# Tuning an antibody against a glutaredoxin family protein

The target was a glutaredoxin family protein from Bacillota. Its binding site was made of loops, parts of helices and a little strand, and the binder was an antibody Fv.

Target sequence: MKKITIYIRDNCIHCHHAKSWLTENSVNFEEKNISSNKEYLEELETQKINGVPYTIWTDDTTNTNGAILGFNPMKFKKEFT

Starting design: VH: EVQLVESGGGLIQPGGSLRLSCVVSGFSFLFSDDSWIRQAPGKGLEWVSVIYDFGLIAYADSVKGRFTISRDSSQNTLYLQMNSLRAEDTAVYYCARDDVEISAWGQGTLVTVSS VL: DIQMTQSPSPLSASVGDRVTITCQASQDISIYLNWYQQKPGKAPKLLIHDASTLRAGVPSRFSGSGSGTDFTFTISSLQPEDIATYYCQQLSLTGSTFGGGTKVEIK

In silico complex, binder last:
């Protein structure tokens, strides 16, 4: 089972659409808004990630992980459905 | 305190090329969407192009294939390369930045395309 | 491209009047619509985002409403400093489109 985290910011149309897609497809996720919490911004800077939405997942049953930068409905469907 | 300043406008003949620059001063976030918007004299606002913080680029149909948006690796300067200019491209060109805390516009640079 | 139809195109009103401006999108844009104020010789200023959310520092006489295709911008009591042209802007995953603008003048 995948644990999914999405980093977002305010003033971000792609972030709005990514969250809506996850909700509409009944995908559970944790939201980290870099506009409201400086620690989340630091997490992205440490990973050298320069854009949002940034969605990461881990799967403890297969011991795998991955990330998607930006919002692409086809990539989201392939990875999370 | 964040300021955007456009430059590179001027008078050019049809078919010519210009490159606009937009310098961001004060503070620069890595997480910004940067846009060009234009306004012909006495007319309304027309969106031209955007580069999103994650790298996706989009153009208005009226400029596709002729204009190219780009920015430097530090994201301190936004560019618009304008080729094959036409009279209908005459406008004040604004840059705009949306980031974590702000939504700001520059004061614009005038591009005049005339014989 | 999503077309934005804004009306009325010019508008004259008296100080204290309620002013209403509408924008209609050619397709469903949810709530992803901004309203801007532009005074002569100046860059536009964002007043409202997400159809109805006032930007910090914007006077409460300004409001926005709507979703889907039909959106309304209201000035509850027009003030002399509200003379400007007002624009709506839709935002999509692949760009944006502005309405044609509404110039508001005092009678």
């Amino acid at each position: 089972m995948k644990k999914i985290t999405i980093y977002i910011r305010d003033n971000c149309i792609h972030c709005h659409h990514a969250k809506s897609w996850l909700t509409e497809n009944s995908v559970n996720f944790e939201e980290k808004n870099i506009s409201s919490n400086k620690e989340y911004l630091e997490e992205l800077e440490t990973q050298k990630i320069n854009g949002v939405p940034y969605t990461i997942w881990t799967d403890d049953t297969t011991n795998t992980n991955g990330a998607i930068l930006g919002f692409n409905p086809m990539k989201f469907k392939k990875e999370f459905t | 305190e964040v300021q955007l300043v456009e430059s590179g406008g001027g008078l050019i003949q049809p078919g010519g090329s210009l490159r606009l620059s937009c310098v961001v001063s004060g503070f620069s976030f890595l997480f910004s969407d940067d846009s060009w918007i234009r306004q012909a004299p006495g007319k309304g606002l027309e969106w031209v192009s955007v580069i999103y913080d994650f790298g996706l680029i989009a153009y208005a149909d009226s400029v596709k294939g002729r204009f190219t948006i780009s920015r430097d690796s530090s994201q301190n300067t936004l560019y618009l390369q304008m080729n094959s200019l036409r009279a209908e491209d005459t406008a004040v060109y604004y840059c705009a930045r949306d980031d974590v805390e702000i939504s700001a516009w520059g004061q614009g640079t005038l591009v005049t395309v005339s014989s | 491209d999503i077309q934005m139809t804004q009306s009325p195109s010019p508008l004259s009103a008296s100080v204290g009047d309620r002013v209403t401006i509408t924008c209609q999108a050619s397709q469903d844009i949810s709530i992803y619509l901004n309203w801007y104020q532009q005074k002569p010789g100046k860059a536009p200023k964002l007043l409202i985002h997400d159809a109805s959310t006032l930007r910090a520092g914007v006077p409460s006489r300004f409001s926005g409403s709507g979703s889907g295709t039909d959106f309304t911008f209201t000035i509850s009591s027009l003030q002399p400093e509200d003379i400007a042209t007002y624009y709506c802007q839709q935002l999509s995953l692949t760009g944006s489109t502005f309405g044609g603008g509404t110039k508001v003048e005092i009678k």

Binder residues are marked HC (heavy chain) or LC (light chain) and numbered sequentially along each chain; unmarked residues are the target's. All structures and outcomes here were computed predictions, not laboratory measurements.

At the start, HC F31 lay against a largely hydrophobic patch including I34, L41, L44 and V52. HC D33 and HC D53 formed salt bridges with R9, HC F54 touched H14, L69 and G70, and the light chain met the helix bearing I13, H14, H16 and H17. Each variant was made from the best design so far, its parent.

## HC L30→T, HC D33→L and HC D99→W

This variant ranked far lower than the start, and the model could not place it confidently. Leucine in CDR-H1 removed a charge paired with R9, while tryptophan added bulk where CDR-H3 had only grazed R9, D10 and N11. Either could have contributed.

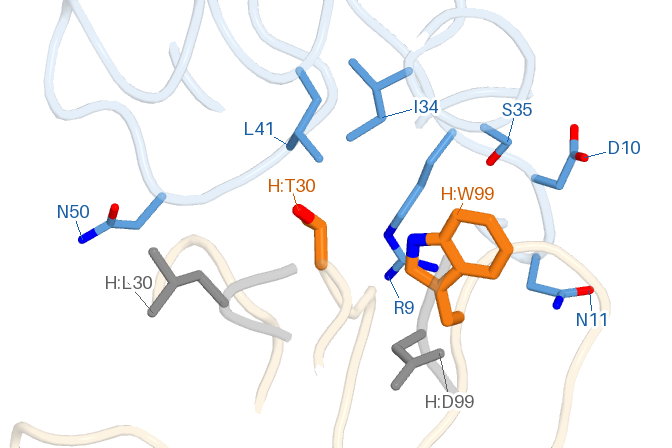
HC L30→T and HC D99→W on the parent's pose near R9, N11 and N50, with old side chains gray, new ones orange and target residues blue. Each close-up shows one of several predicted models, with close polar atoms joined by dashes; the text goes by what most predictions agree on, which may be fewer bonds.

## HC F31→Q, HC F54→Y and LC L91→I

The predicted loss was large, and no reliable pose emerged. Polar glutamine may have suited the hydrophobic patch poorly, but its effect could not be separated from the CDR-H2 and CDR-L3 changes.

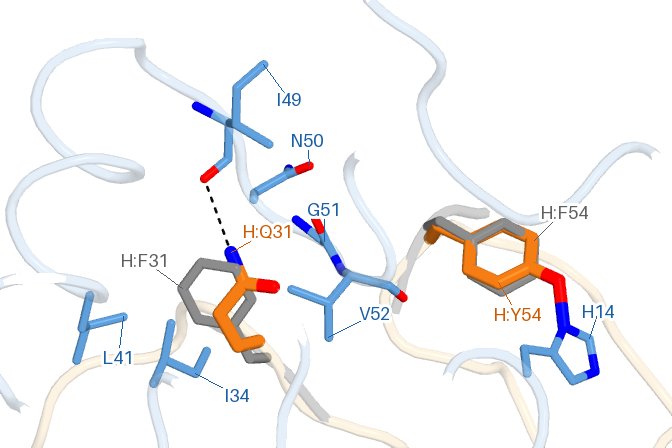
HC F31→Q and HC F54→Y near H14, I34 and V52.

## HC F31→E, HC D98→Y and HC V100→S

By the model, this variant was far less likely to bind, and its placement was uncertain. Burying glutamate among hydrophobic residues would probably be costly, and serine in CDR-H3 offered less nonpolar surface where valine had met I34 and S35.

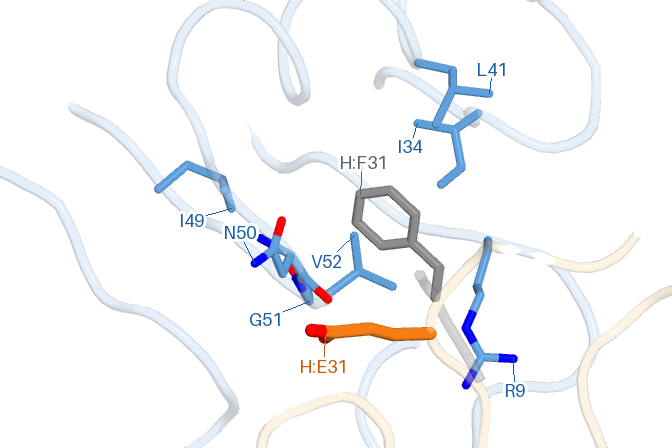
HC F31→E on the parent's pose near I34, L41 and V52.

## HC F31→I, HC D33→E and HC D98→T

These mutations came out far behind in the prediction. Isoleucine stayed on the patch but no longer reached L41 or I49. HC E33 kept its charge yet lost the R9 salt bridge, suggesting that side-chain length mattered to that pairing.

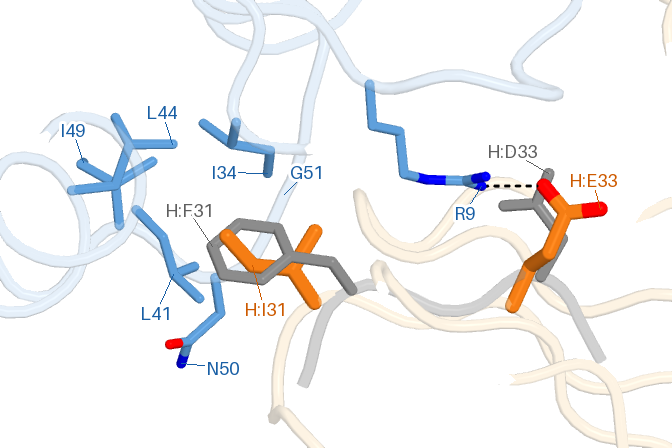
HC F31→I and HC D33→E near R9, I34 and L44.

## HC Y52→H, HC F54→Y and HC E101→R

This variant ranked higher and became the parent. In CDR-H2, histidine kept the H14 contact, while tyrosine hydrogen-bonded to the backbone of G51 and P53 and rested against G51, V52, L69 and G70. HC D98 also gained a hydrogen bond to N11. HC 101 made no lasting contact in either form. A closer CDR-H2 fit may have helped, but no mutation was isolated.

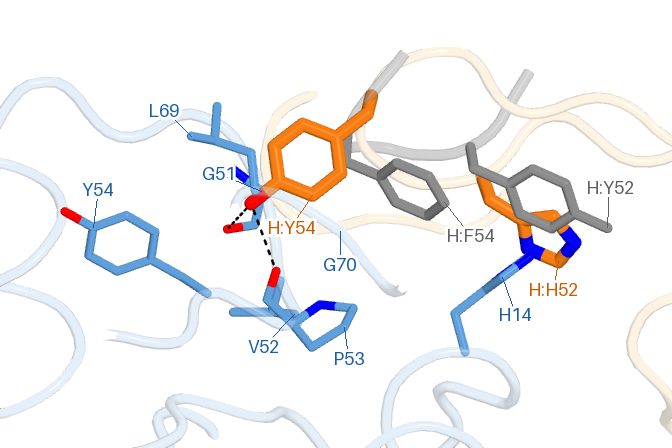
HC F54→Y and HC Y52→H near H14, G51 and P53.

## HC S32→G, HC L56→E and LC Y32→N

A predicted gain followed, and all three mutations were carried forward. Asparagine in CDR-L1 kept the I13 and H16 contacts and added a hydrogen bond to H16. HC E56 lay against H14, as leucine had. HC 32 lost its backbone hydrogen bond to R9, but neighboring HC F31 gained a backbone-to-backbone bond with N50, perhaps because glycine let CDR-H1 adjust.

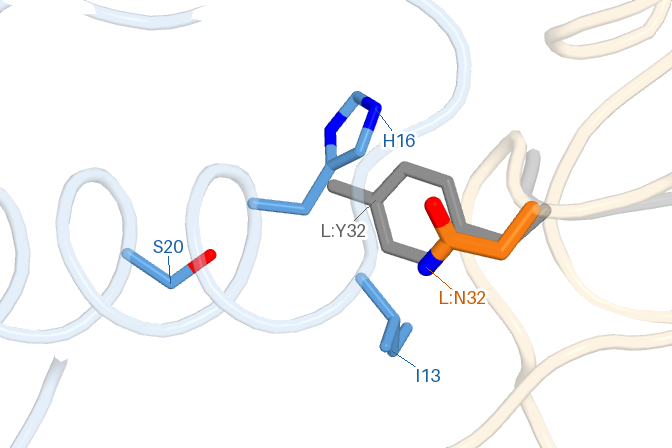
LC Y32→N beside I13 and H16.

## HC H52→Y, LC N32→F and LC L93→S

Binding was predicted to weaken sharply. Phenylalanine could not hydrogen-bond to H16, and the small serine in CDR-L3 lost I13 and H17. Tyrosine still met H14, so a looser light-chain hold on the helix was a plausible cause.

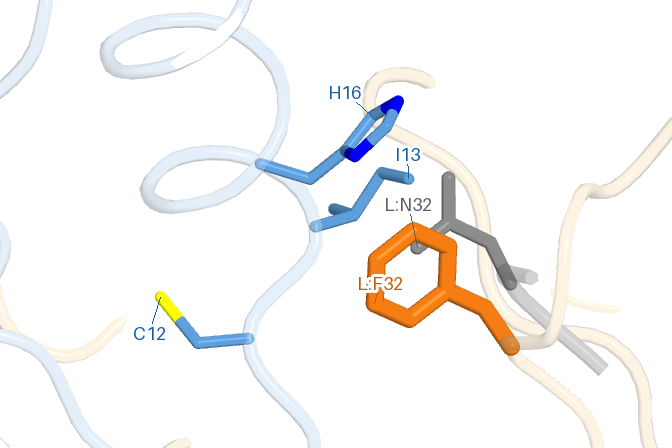
LC N32→F beside C12, I13 and H16.

## HC Y54→D and HC V100→A

This pair ranked lower. Aspartate gained a hydrogen bond to H14 but gave up G51 and V52, while alanine lost valine's packing against R9 and I34. The new bond apparently did not repay the lost surface.

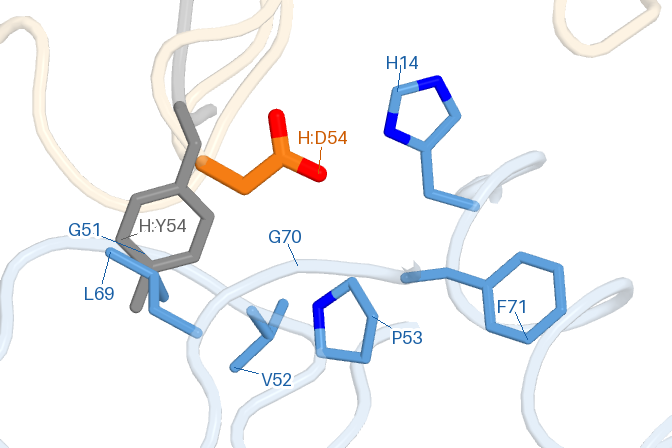
HC Y54→D near H14, G51, V52 and L69.

## HC G32→A and LC L93→R

The variant fell far behind its parent in the prediction. Leucine had fitted against I13, H14 and H17, whereas arginine only brushed the histidines, F71 and P73. Alanine, like glycine, hardly met R9, though it may have constrained the loop.

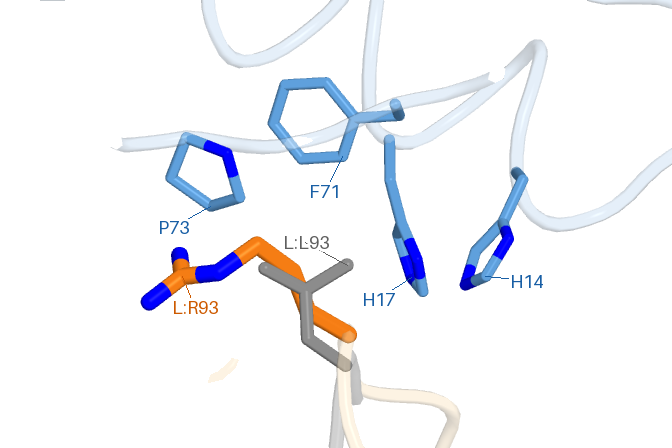
LC L93→R near H14, H17, F71 and P73, with the parent laid onto the variant's pose.

## HC F31→G and LC N34→I

The prediction was about level, so the parent stayed. Glycine gave up the ring's extensive packing but kept the backbone bond with N50, and isoleucine in CDR-L1 traded a hydrogen bond to N11 for packing. HC L30 now reached L41 and HC D98 formed a salt bridge with R9, which may have compensated. In this setting the ring was dispensable.

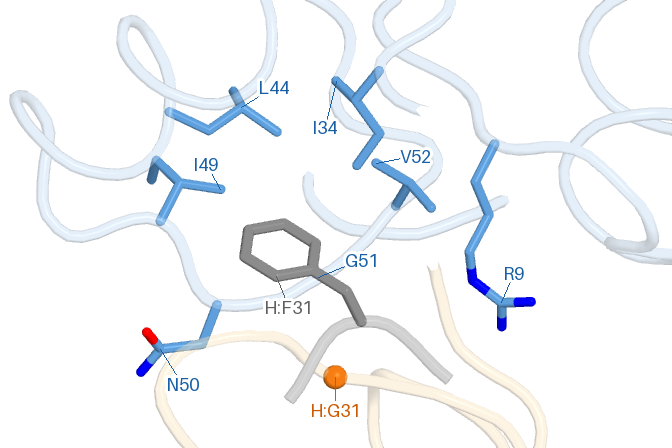
HC F31→G near I34, L44 and N50.

## HC D33→G, HC Y54→F and LC N34→F

Together these brought a predicted loss. Each removed a polar interaction: respectively, a salt bridge with R9, a hydrogen bond to the G51 backbone and another to N11. HC F31 also left I34, L41 and L44, while HC F29 picked up E45, K48 and I49. No single cause stood out.

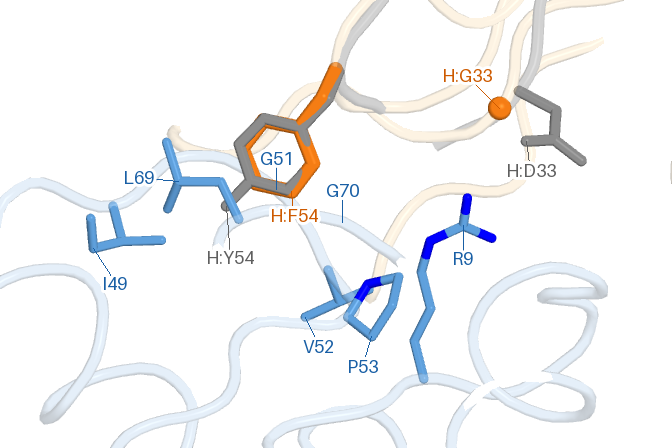
HC Y54→F and HC D33→G near R9, G51 and L69.

## HC Y54→N, HC I102→P and LC L93→P

The model judged binding much less likely and found no dependable pose. Asparagine removed the ring lying on V52 and L69, and the prolines may have distorted CDR-H3 and CDR-L3, even though HC I102 had made no steady contact.

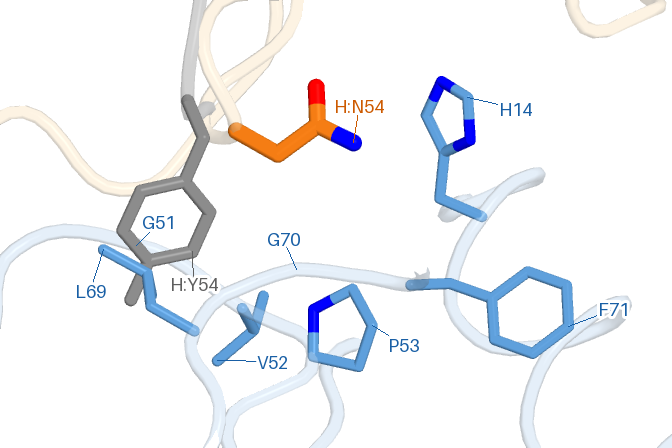
HC Y54→N near G51, V52 and L69.

## HC D53→W and LC D50→S

This variant ranked far lower. Tryptophan kept the hydrogen bond to the V52 backbone and reached I49 and L69, but lost the R9 salt bridge. The pose shifted, possibly to accommodate its bulk, and HC F31 left I34, L41 and L44. Serine in CDR-L2 removed a like charge near D10, but also a hydrogen bond to the N11 backbone.

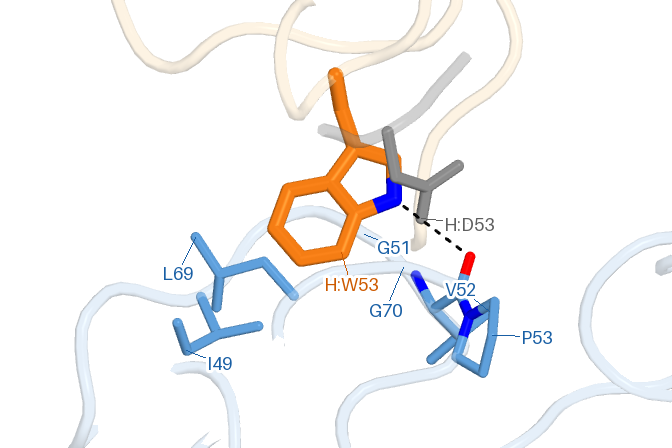
HC D53→W near I49, V52 and L69, with the parent laid onto the variant's pose.

## HC Y54→F and HC R101→K

This pair came out ahead in the prediction and gave the new parent. Phenylalanine kept G51, V52, L69 and G70 without tyrosine's hydrogen bond, suggesting that the hydroxyl was unnecessary. Lysine in CDR-H3, like arginine, had no stable partner, though adjacent HC V100 gained S35. The contacts did not clearly explain the gain.

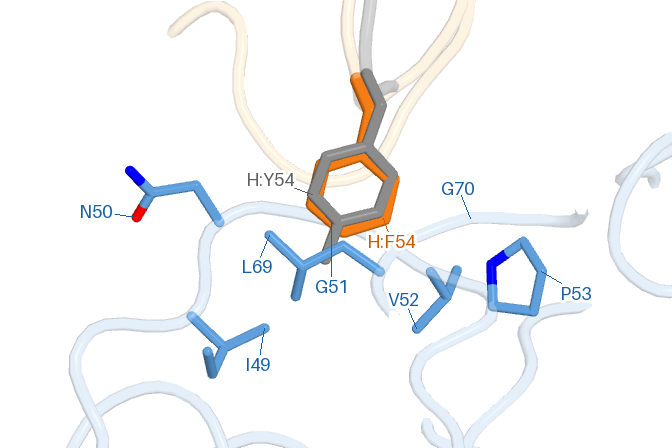
HC Y54→F near G51, V52, L69 and G70.

## HC D53→N and LC L93→W

The result was a large predicted loss. Asparagine, similar in size to aspartate but neutral, lost both the R9 salt bridge and the bond to the V52 backbone. Tryptophan kept H14 and H17 but lost I13. Lost charge, poorer shape or both may have been responsible.

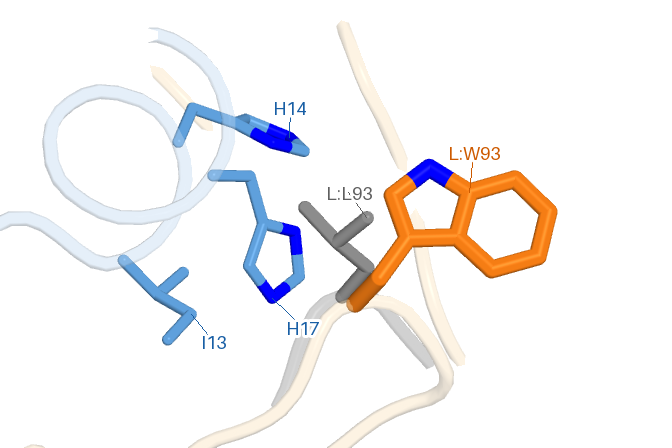
LC L93→W beside I13, H14 and H17.

## HC F31→W, HC D53→E and LC N32→I

These mutations were predicted to weaken binding greatly. Tryptophan, perhaps too large for the patch, packed only against N50, and isoleucine lost I13 and the H16 hydrogen bond. Glutamate preserved the R9 salt bridge and V52 backbone bond, making it a less obvious cause.

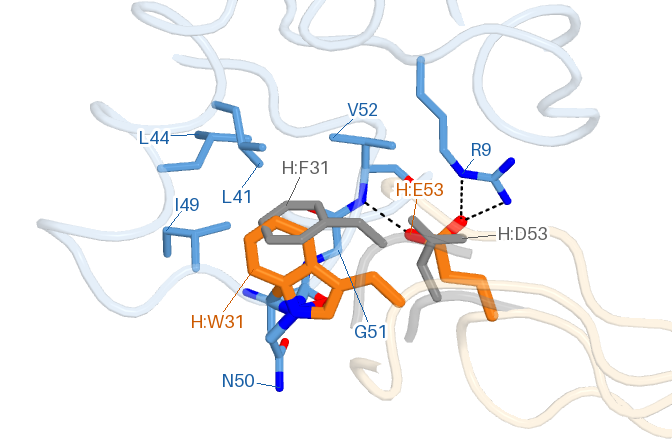
HC F31→W and HC D53→E near R9, N50 and V52.

## The final design

The best design was the variant that added HC Y54→F and HC R101→K, and it ranked far higher than the start. Its net mutations were HC S32→G, HC Y52→H, HC L56→E, HC E101→K and LC Y32→N, and its interface was predicted with confidence.

Final design: VH: EVQLVESGGGLIQPGGSLRLSCVVSGFSFLFGDDSWIRQAPGKGLEWVSVIHDFGEIAYADSVKGRFTISRDSSQNTLYLQMNSLRAEDTAVYYCARDDVKISAWGQGTLVTVSS VL: DIQMTQSPSPLSASVGDRVTITCQASQDISINLNWYQQKPGKAPKLLIHDASTLRAGVPSRFSGSGSGTDFTFTISSLQPEDIATYYCQQLSLTGSTFGGGTKVEIK

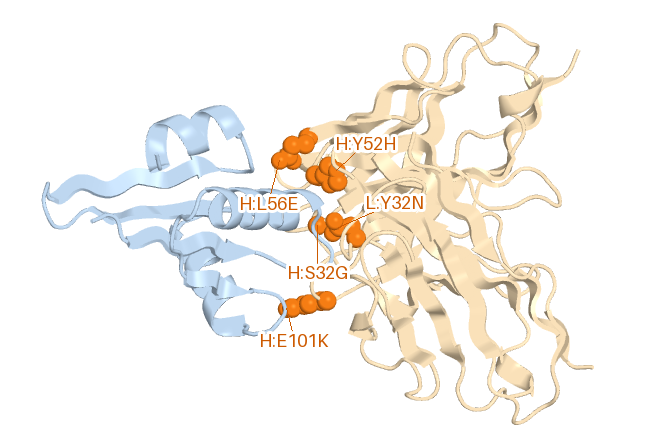
The final complex, with the target pale blue, the binder pale orange and side chains that differ from the start as orange spheres.

## What this target wanted

Because mutations came in groups, these preferences remained inferences. The predictions favored aspartates at HC 33 and HC 53 to pair with R9, an aromatic ring at HC 54 against V52, L69 and G70, and valine at HC 100 beside I34. Along the histidine-rich helix, they favored leucine at LC 93 and a small hydrogen-bonding asparagine at LC 32. Phenylalanine at HC 31 covered the hydrophobic patch, although a glycine variant held level with the N50 backbone bond intact and new contacts elsewhere.

The predictions argued against losing either R9 salt bridge, putting small polar residues at HC 54 or replacing LC L93. They also disfavored polar or branched replacements at HC 31, and every variant that introduced a tryptophan at the interface ranked far lower.